The target, hemerythrin from Candidatus Competibacteraceae, has the sequence: MKEPTSVRTKDPSPTKKDFIEWSDTLSVGVQEIDDQHKGLAAMVNEMSEGIKGGWGKEARDEVLTRLVEYTKVHFATEESLMSISNYPAINTHKKQHEQLIDMVGAHIKKYDEDPNASNYDLLFFLKRWLVEHIMKDDKAMGEHLIKHSPMKKTGDSFFGRLKRLFGFGNKKMPAPAKA

The starting design, a 94-residue minibinder with four helices, has the sequence: DEAFVRVLNDIRRDLEAIARRAEADGSPATLRRAARELAGYLAQLVAIGDYVEDSDDPRAQRAWRRIKRAFRRTMAAGVDEPLEEYMARNHFAQ

Co-folded model of the target and the binder:
Amino acid sequence: MKEPTSVRTKDPSPTKKDFIEWSDTLSVGVQEIDDQHKGLAAMVNEMSEGIKGGWGKEARDEVLTRLVEYTKVHFATEESLMSISNYPAINTHKKQHEQLIDMVGAHIKKYDEDPNASNYDLLFFLKRWLVEHIMKDDKAMGEHLIKHSPMKKTGDSFFGRLKRLFGFGNKKMPAPAKA
Amino acid sequence: DEAFVRVLNDIRRDLEAIARRAEADGSPATLRRAARELAGYLAQLVAIGDYVEDSDDPRAQRAWRRIKRAFRRTMAAGVDEPLEEYMARNHFAQ
């Protein structure tokens, strides 16, 4: 028997499930960052399912484009929070973000040049990088943010926060006239 | 403080440019590009928004008011539907 004994009961069925399985051990203590990490994990899981299903070039390019775009959004979010909280290791952290973007770009270029290149190399690289970055660099950032920023205890979903702050998603009173 | 106000003014400047481009060219391609760019800034702003709302710094409050105005300009220019579509596809609605 070579299966791990750490199967959780939270999932209804113990299938070969998500490629990246979210658990609270991945939490960095900041809801907005944890939510974005879940979104990244979901996109990597989407990539895993596409590869297993034998996706074509168009489906692959679409998922990879969305993954790269969302990754950049996530990095910009972290970098804004690090900047406003005066995070001491911000430059080191930003450099790791730049390195990932560069490496993903190199993998995508290789796939465009060689139609037989394996998609699994990028998939496993993304999983390893994301989990390691969260568990080390993002947790350190999260500890700093908790100590040095008055983060709100909202609990609202992303759209709930967006609606509260900006009125998005509802028929709303017209934009305020100039006072 | 200074870093906070600087982050807000950088975001404000870019949102105002997005609004101007969407107002100048309402083509579907332009509106979709505006939606992608806007979503990235909204993710940042949602992350810091309650902190900004509670700030006593009048410079931060001025930047924040202009950010909200620029957002409303983008919605009025037709970025709302492409923004909803983009965010749903990219797991913003977790």

The site on the target is mostly helical. It includes a hydrophobic patch around L81 and I84, a neighbouring loop at S149 to K152, and a second nonpolar stretch bearing F158, L162, F166 and F168. Charged residues such as E46, E62, R66 and E69 give another part of the site a more polar character. All structures and outcomes described here are computed rather than measured, with each mutation judged from a predicted interface. Each design is made from, and compared with, the best one so far, called the baseline.

## Design 1: positions 36, 53 and 89

The variant with R to H at position 36, E to D at position 53 and R to E at position 89 is impaired in predicted binding. On helix 2, binder R36 forms a salt bridge with target E69, which the shorter, largely neutral histidine only grazes. Binder D53 gains a salt bridge with target R164, while position 89, on helix 4, loses its faint contact with target R66. The lost bridge may outweigh the new one, although the three effects cannot be separated. The starting design remains the baseline.

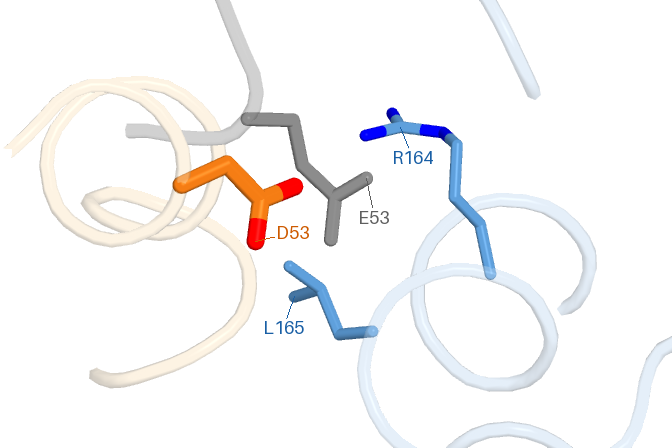
E to D at position 53, with the old side chain in gray, the new one in orange, and target R164 and L165 in blue. Here and below, any dashes link polar atoms that lie close in one sampled model; the text counts only contacts that most of the models share.

## Design 2: positions 51 and 83

The binder is changed from Y to F at position 51 and from L to F at position 83, and a large enhancement of predicted binding follows. On helix 2, binder Y51 rests against target P150, whereas F51 also reaches I84, S149 and M151. Next to it, binder D50 gains a hydrogen bond to the backbone of target K152. Position 83, on helix 4, loses its contact with target F168. Removing the hydroxyl plausibly lets the ring at 51 settle into a mostly nonpolar recess, though this design does not isolate that effect. Both mutations are carried forward.

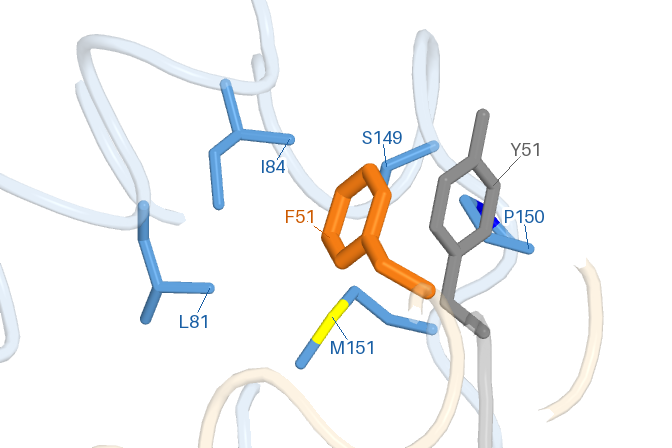
Y to F at position 51, with target L81, I84, S149, P150 and M151.

## Design 3: positions 45 and 54

The outcome of L to N at position 45 and D to Y at position 54 is a large loss in modelled engagement of the target. Both lie on helix 2, where binder L45 brushes target L165 and F166, and binder D54 lies against target P150. The mutant cannot be placed reliably on the target, so its contacts offer no explanation. Asparagine is polar and a poor helix former, and tyrosine is much bulkier than aspartate, so either could be disruptive. Neither is kept.

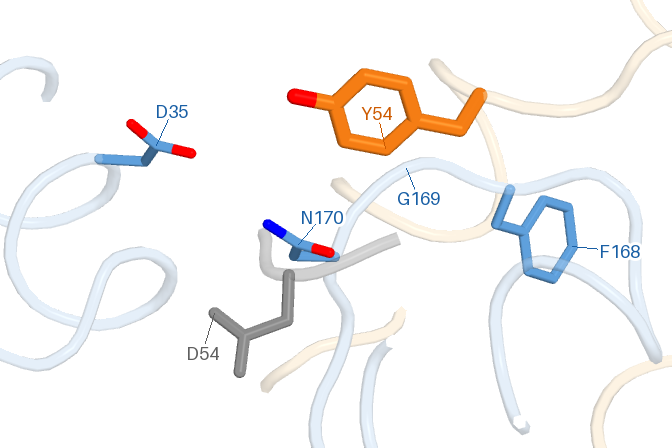
D to Y at position 54, with the old binder overlaid on the new pose and target D35, F168, G169 and N170 shown.

## Design 4: positions 7 and 42

With V to L at position 7 and L to F at position 42, the binder is expected to bind far less avidly than the baseline. On helix 1, binder V7 touches target S80 and I84, but L7 keeps only S80. On helix 2, binder F42 meets target L162 and F166 just as leucine does. Elsewhere, the salt bridge from binder R36 to target E69 disappears and one forms from binder D50 to target R164. Neither larger side chain finds a new partner, which suggests that the added bulk strains the fit. The baseline stands.

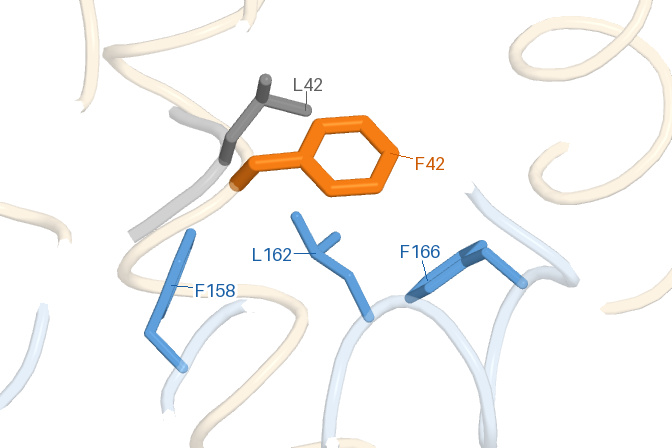
L to F at position 42, with target F158, L162 and F166.

## Design 5: position 4

In predicted binding, the variant with F to L at position 4 is improved. This helix 1 residue leans on target I84 both before and after the mutation. The differences lie elsewhere: binder F51 gains contacts with target L81 and S85, while binder V52 loses target L165. The smaller leucine may leave room for the binder to sit more closely around that hydrophobic patch. This design becomes the baseline.

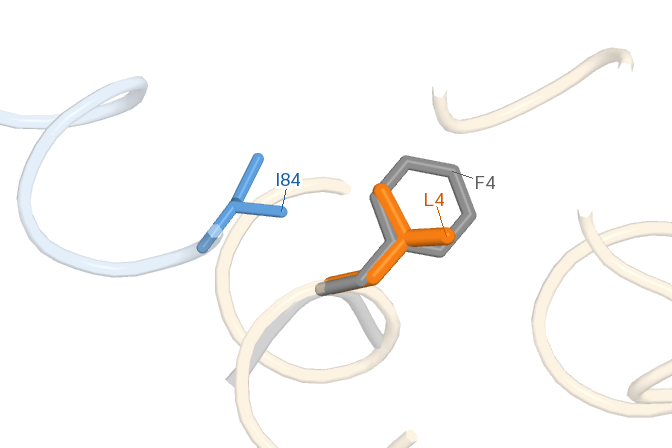
F to L at position 4, beside target I84.

## Design 6: positions 71, 80 and 93

The mutations are F to V at position 71, D to T at position 80 and A to G at position 93, and they have essentially no net effect on computed binding. On helix 3, binder V71 retains the phenylalanine's contacts with target F166 and F168, so a ring seems dispensable there. Position 80, on helix 4, has no stable contact with the target in either form. In the binder's terminal loop, A93 lies against target F159, whereas G93 only skims the surface. None of these mutations is adopted from this design.

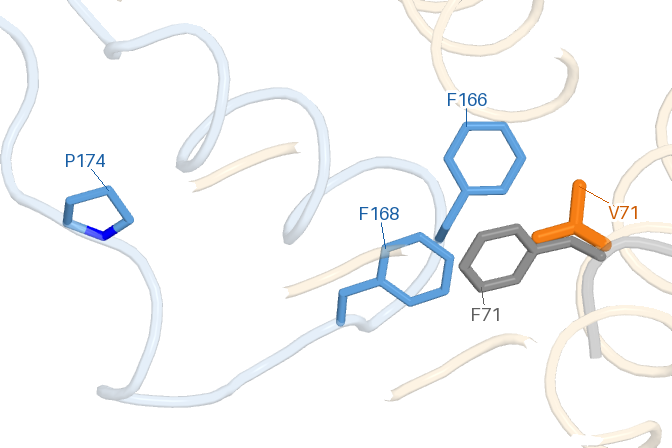
F to V at position 71, with target F166, F168 and P174.

## Design 7: positions 71, 83 and 93

Combining F to V at position 71, F to L at position 83 and A to G at position 93 yields an improvement in predicted engagement. Binder V71 keeps target F168 but gives up F166, binder G93 makes only glancing contacts, and the restored L83 has no persistent target partner. Elsewhere, binder L45 and M75 pick up target F166 and F168 respectively, and binder R89 gains a backbone hydrogen bond to target R66.

This design differs from design 6 only in having L83 and D80, so the advantage presumably arises there, indirectly, since neither steadily touches the target. The result also points to F51 as the likelier source of the gain in design 2. All three mutations enter the baseline.

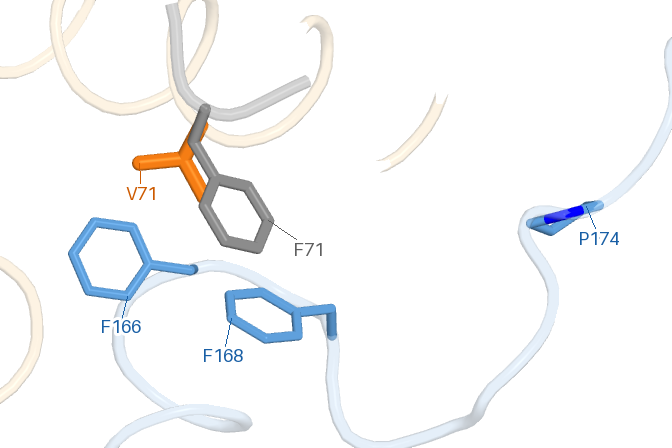
F to V at position 71 in design 7, with target F166, F168 and P174.

## Design 8: positions 7, 42 and 89

A binder carrying V to F at position 7, L to Y at position 42 and R to A at position 89 is predicted to bind much less avidly than the baseline. Binder F7 adds target S80 to its contact with I84, and binder Y42 still meets target L162 and F166. At position 89, alanine forfeits the salt bridge to target E62 and nearly all contact with target R66. That loss is a plausible cause, but design 4 also fares very poorly with larger residues at 7 and 42, so crowding may contribute. The mutations are dropped.

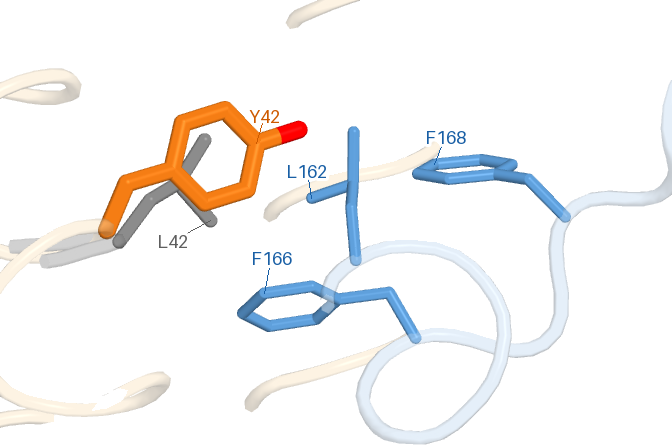
L to Y at position 42, with target L162, F166 and F168.

## Design 9: position 90

The variant with N to R at position 90 is impaired in modelled binding. On helix 4, binder N90 sits against target M43 and R66. Arginine loses M43 and brings a positive charge close to R66, while the adjacent binder R89 loses its salt bridge to target E62 and its hydrogen bond to target R66. An extra cation probably unsettles this polar cluster. The baseline keeps N90.

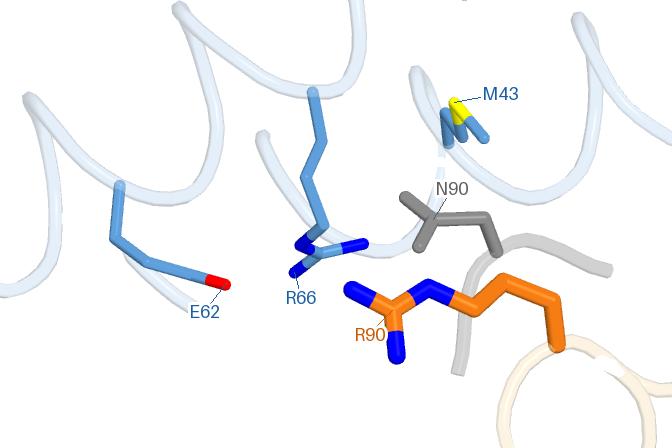
N to R at position 90, with target M43, E62 and R66.

## Design 10: positions 44, 90 and 91

The binder receives Q to R at position 44, N to R at position 90 and H to Y at position 91, and an impairment of predicted binding follows. On helix 2, binder R44 preserves glutamine's contacts with target A76 and T77 and its hydrogen bond to S80. Binder R90 again approaches the like charge of target R66. In the terminal loop, binder H91 lies on target A42 and M43 and hydrogen-bonds to E46, whereas tyrosine abandons these and merely brushes target Y70. Positions 90 and 91 therefore seem the likelier causes. The baseline is retained.

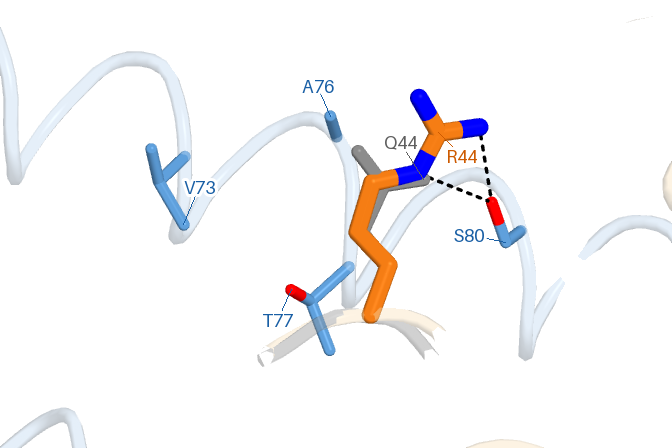
Q to R at position 44, with target V73, A76, T77 and S80.

## Design 11: positions 3, 42 and 91

The result of A to E at position 3, L to I at position 42 and H to E at position 91 is a loss in computed engagement. On helix 1, binder E3 gains a hydrogen bond to target S83, which alanine scarcely reaches. Binder I42, however, keeps target L162 but loses F166, and binder E91 replaces a hydrogen bond to target E46 with a close pairing of negative charges. Repulsion and reduced packing may together outweigh the new bond. Nothing is carried forward.

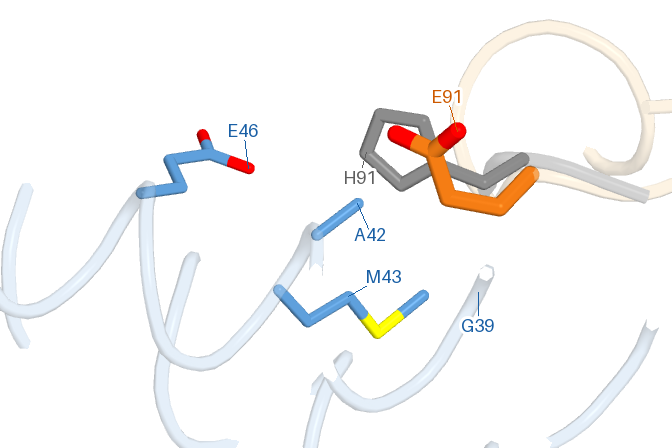
H to E at position 91, with target G39, A42, M43 and E46.

## Design 12: position 47

With A to F at position 47, the binder is expected to hold the target less avidly than the baseline does. Binder A47, on helix 2, fits against target E32 and L81, and the ring additionally reaches I33, T77 and M151. At the same time, binder I48, F51 and W64 lose target L81, S85 and L165 respectively. The phenylalanine appears to act as a wedge, making its own contacts at the expense of others. Alanine stays.

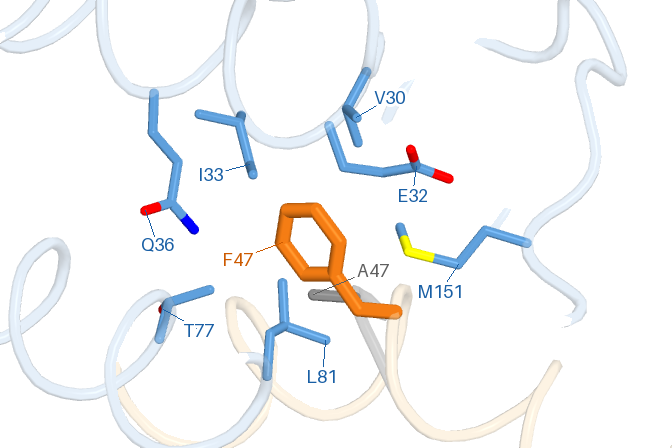
A to F at position 47, with target residues including E32, I33, T77, L81 and M151.

## Design 13: position 84

In predicted binding, the variant with E to Q at position 84 is essentially unchanged. Binder E84, on helix 4, only just reaches target K171, and glutamine makes no lasting contact. The negative charge seems to contribute little at this edge of the interface. The baseline keeps E84.

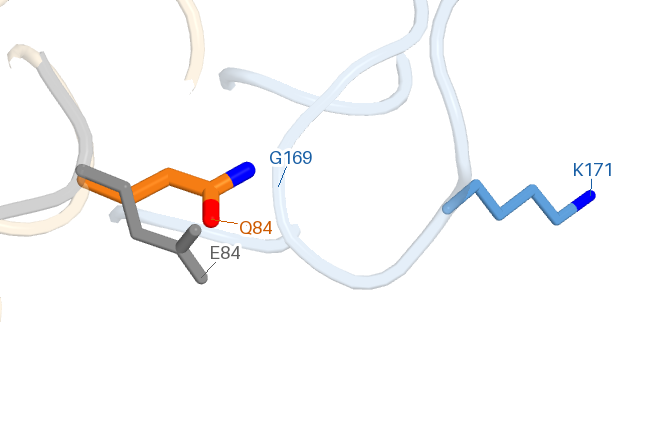
E to Q at position 84, with target G169 and K171.

## Design 14: positions 48, 68 and 84

The binder is altered by I to V at position 48, K to Q at position 68 and E to D at position 84, with little net effect on modelled binding. On helix 2, binder V48 keeps target I84 but no longer reaches L81. On helix 3, binder Q68 retains lysine's contact with target F166 and adds a hydrogen bond to the backbone of L165. Binder D84 loses the marginal contact with target K171. These changes may cancel, or each may simply be minor. The baseline stays as it is.

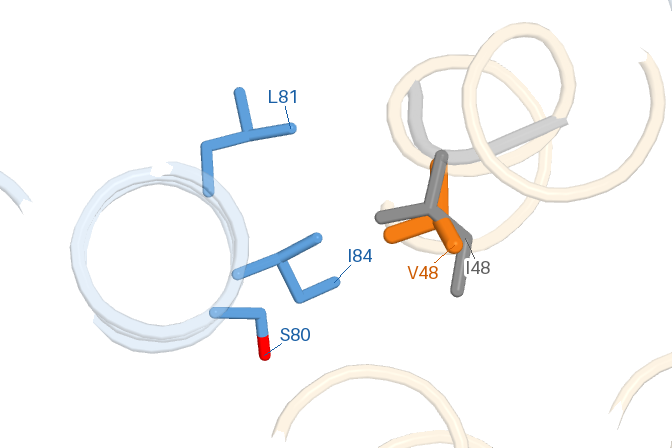
I to V at position 48, with target S80, L81 and I84.

## Design 15: positions 49 and 50

The outcome of G to I at position 49 and D to A at position 50 is a large loss in predicted engagement. On helix 2, binder G49 grazes target L165, whereas I49 presses against target F158. Binder A50 removes the negative charge near target E32, but loses the contact with target M151 and the hydrogen bond to the K152 backbone. The binder shifts on the site, and its A47 and I48 both lose target L81. New bulk at 49, the missing anchor at 50, or both could drive this movement. Neither mutation is kept.

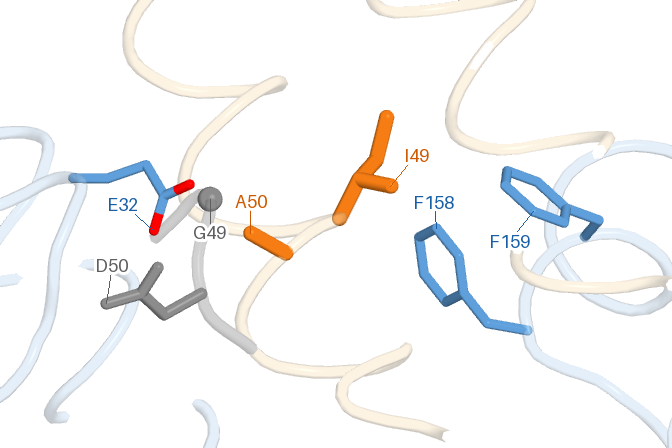
G to I at position 49 and D to A at position 50, with the old binder overlaid on the new pose and target E32, F158 and F159 shown.

## Preferences of the site

Design 7 ranks highest in the series, with a confidently modelled interface and far better predicted binding than the starting design. It differs from the start by F to L at position 4, Y to F at position 51, F to V at position 71 and A to G at position 93.

Its sequence is: DEALVRVLNDIRRDLEAIARRAEADGSPATLRRAARELAGYLAQLVAIGDFVEDSDDPRAQRAWRRIKRAVRRTMAAGVDEPLEEYMARNHFGQ

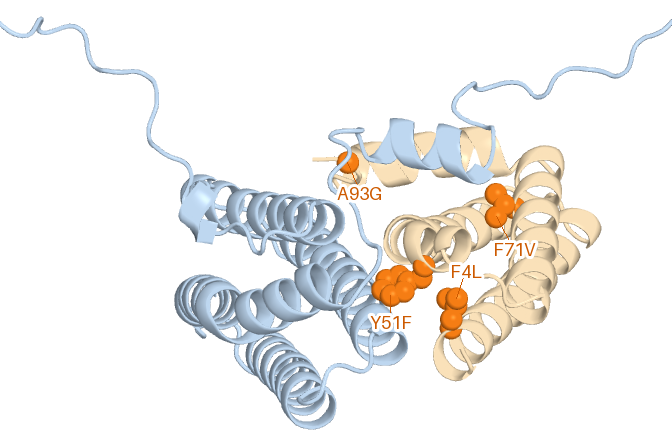
The final complex, with the target in pale blue, the binder in pale orange and the side chains that differ from the start as orange spheres.

The predictions favor an interface carried by nonpolar side chains on binder helix 2. Phenylalanine at 51 spans the target's L81 and I84 patch and its P150 loop, supported by a small residue at 47 and aliphatic residues at 4, 7 and 48. Leucines at 42 and 45, together with binder V46, V71 and M75, cover the target's hydrophobic stretch from F158 to F168. Around this core, the favored design keeps polar links from binder Q44, D50 and H91 to target S80, K152 and E46, and salt bridges from binder R36 and R89 to target E69 and E62. Binder position 84 appears tolerant.

The clearest things to avoid, according to the predictions, are a bulky ring at 47 and a positive charge at 90. Combined mutations also argue, less directly, against larger residues at 7, 42 and 49, a polar residue at 45, and replacing binder D50, R89 or H91. Overall, the modelled site favors side chains that fit the available space and leave their neighbours' contacts intact.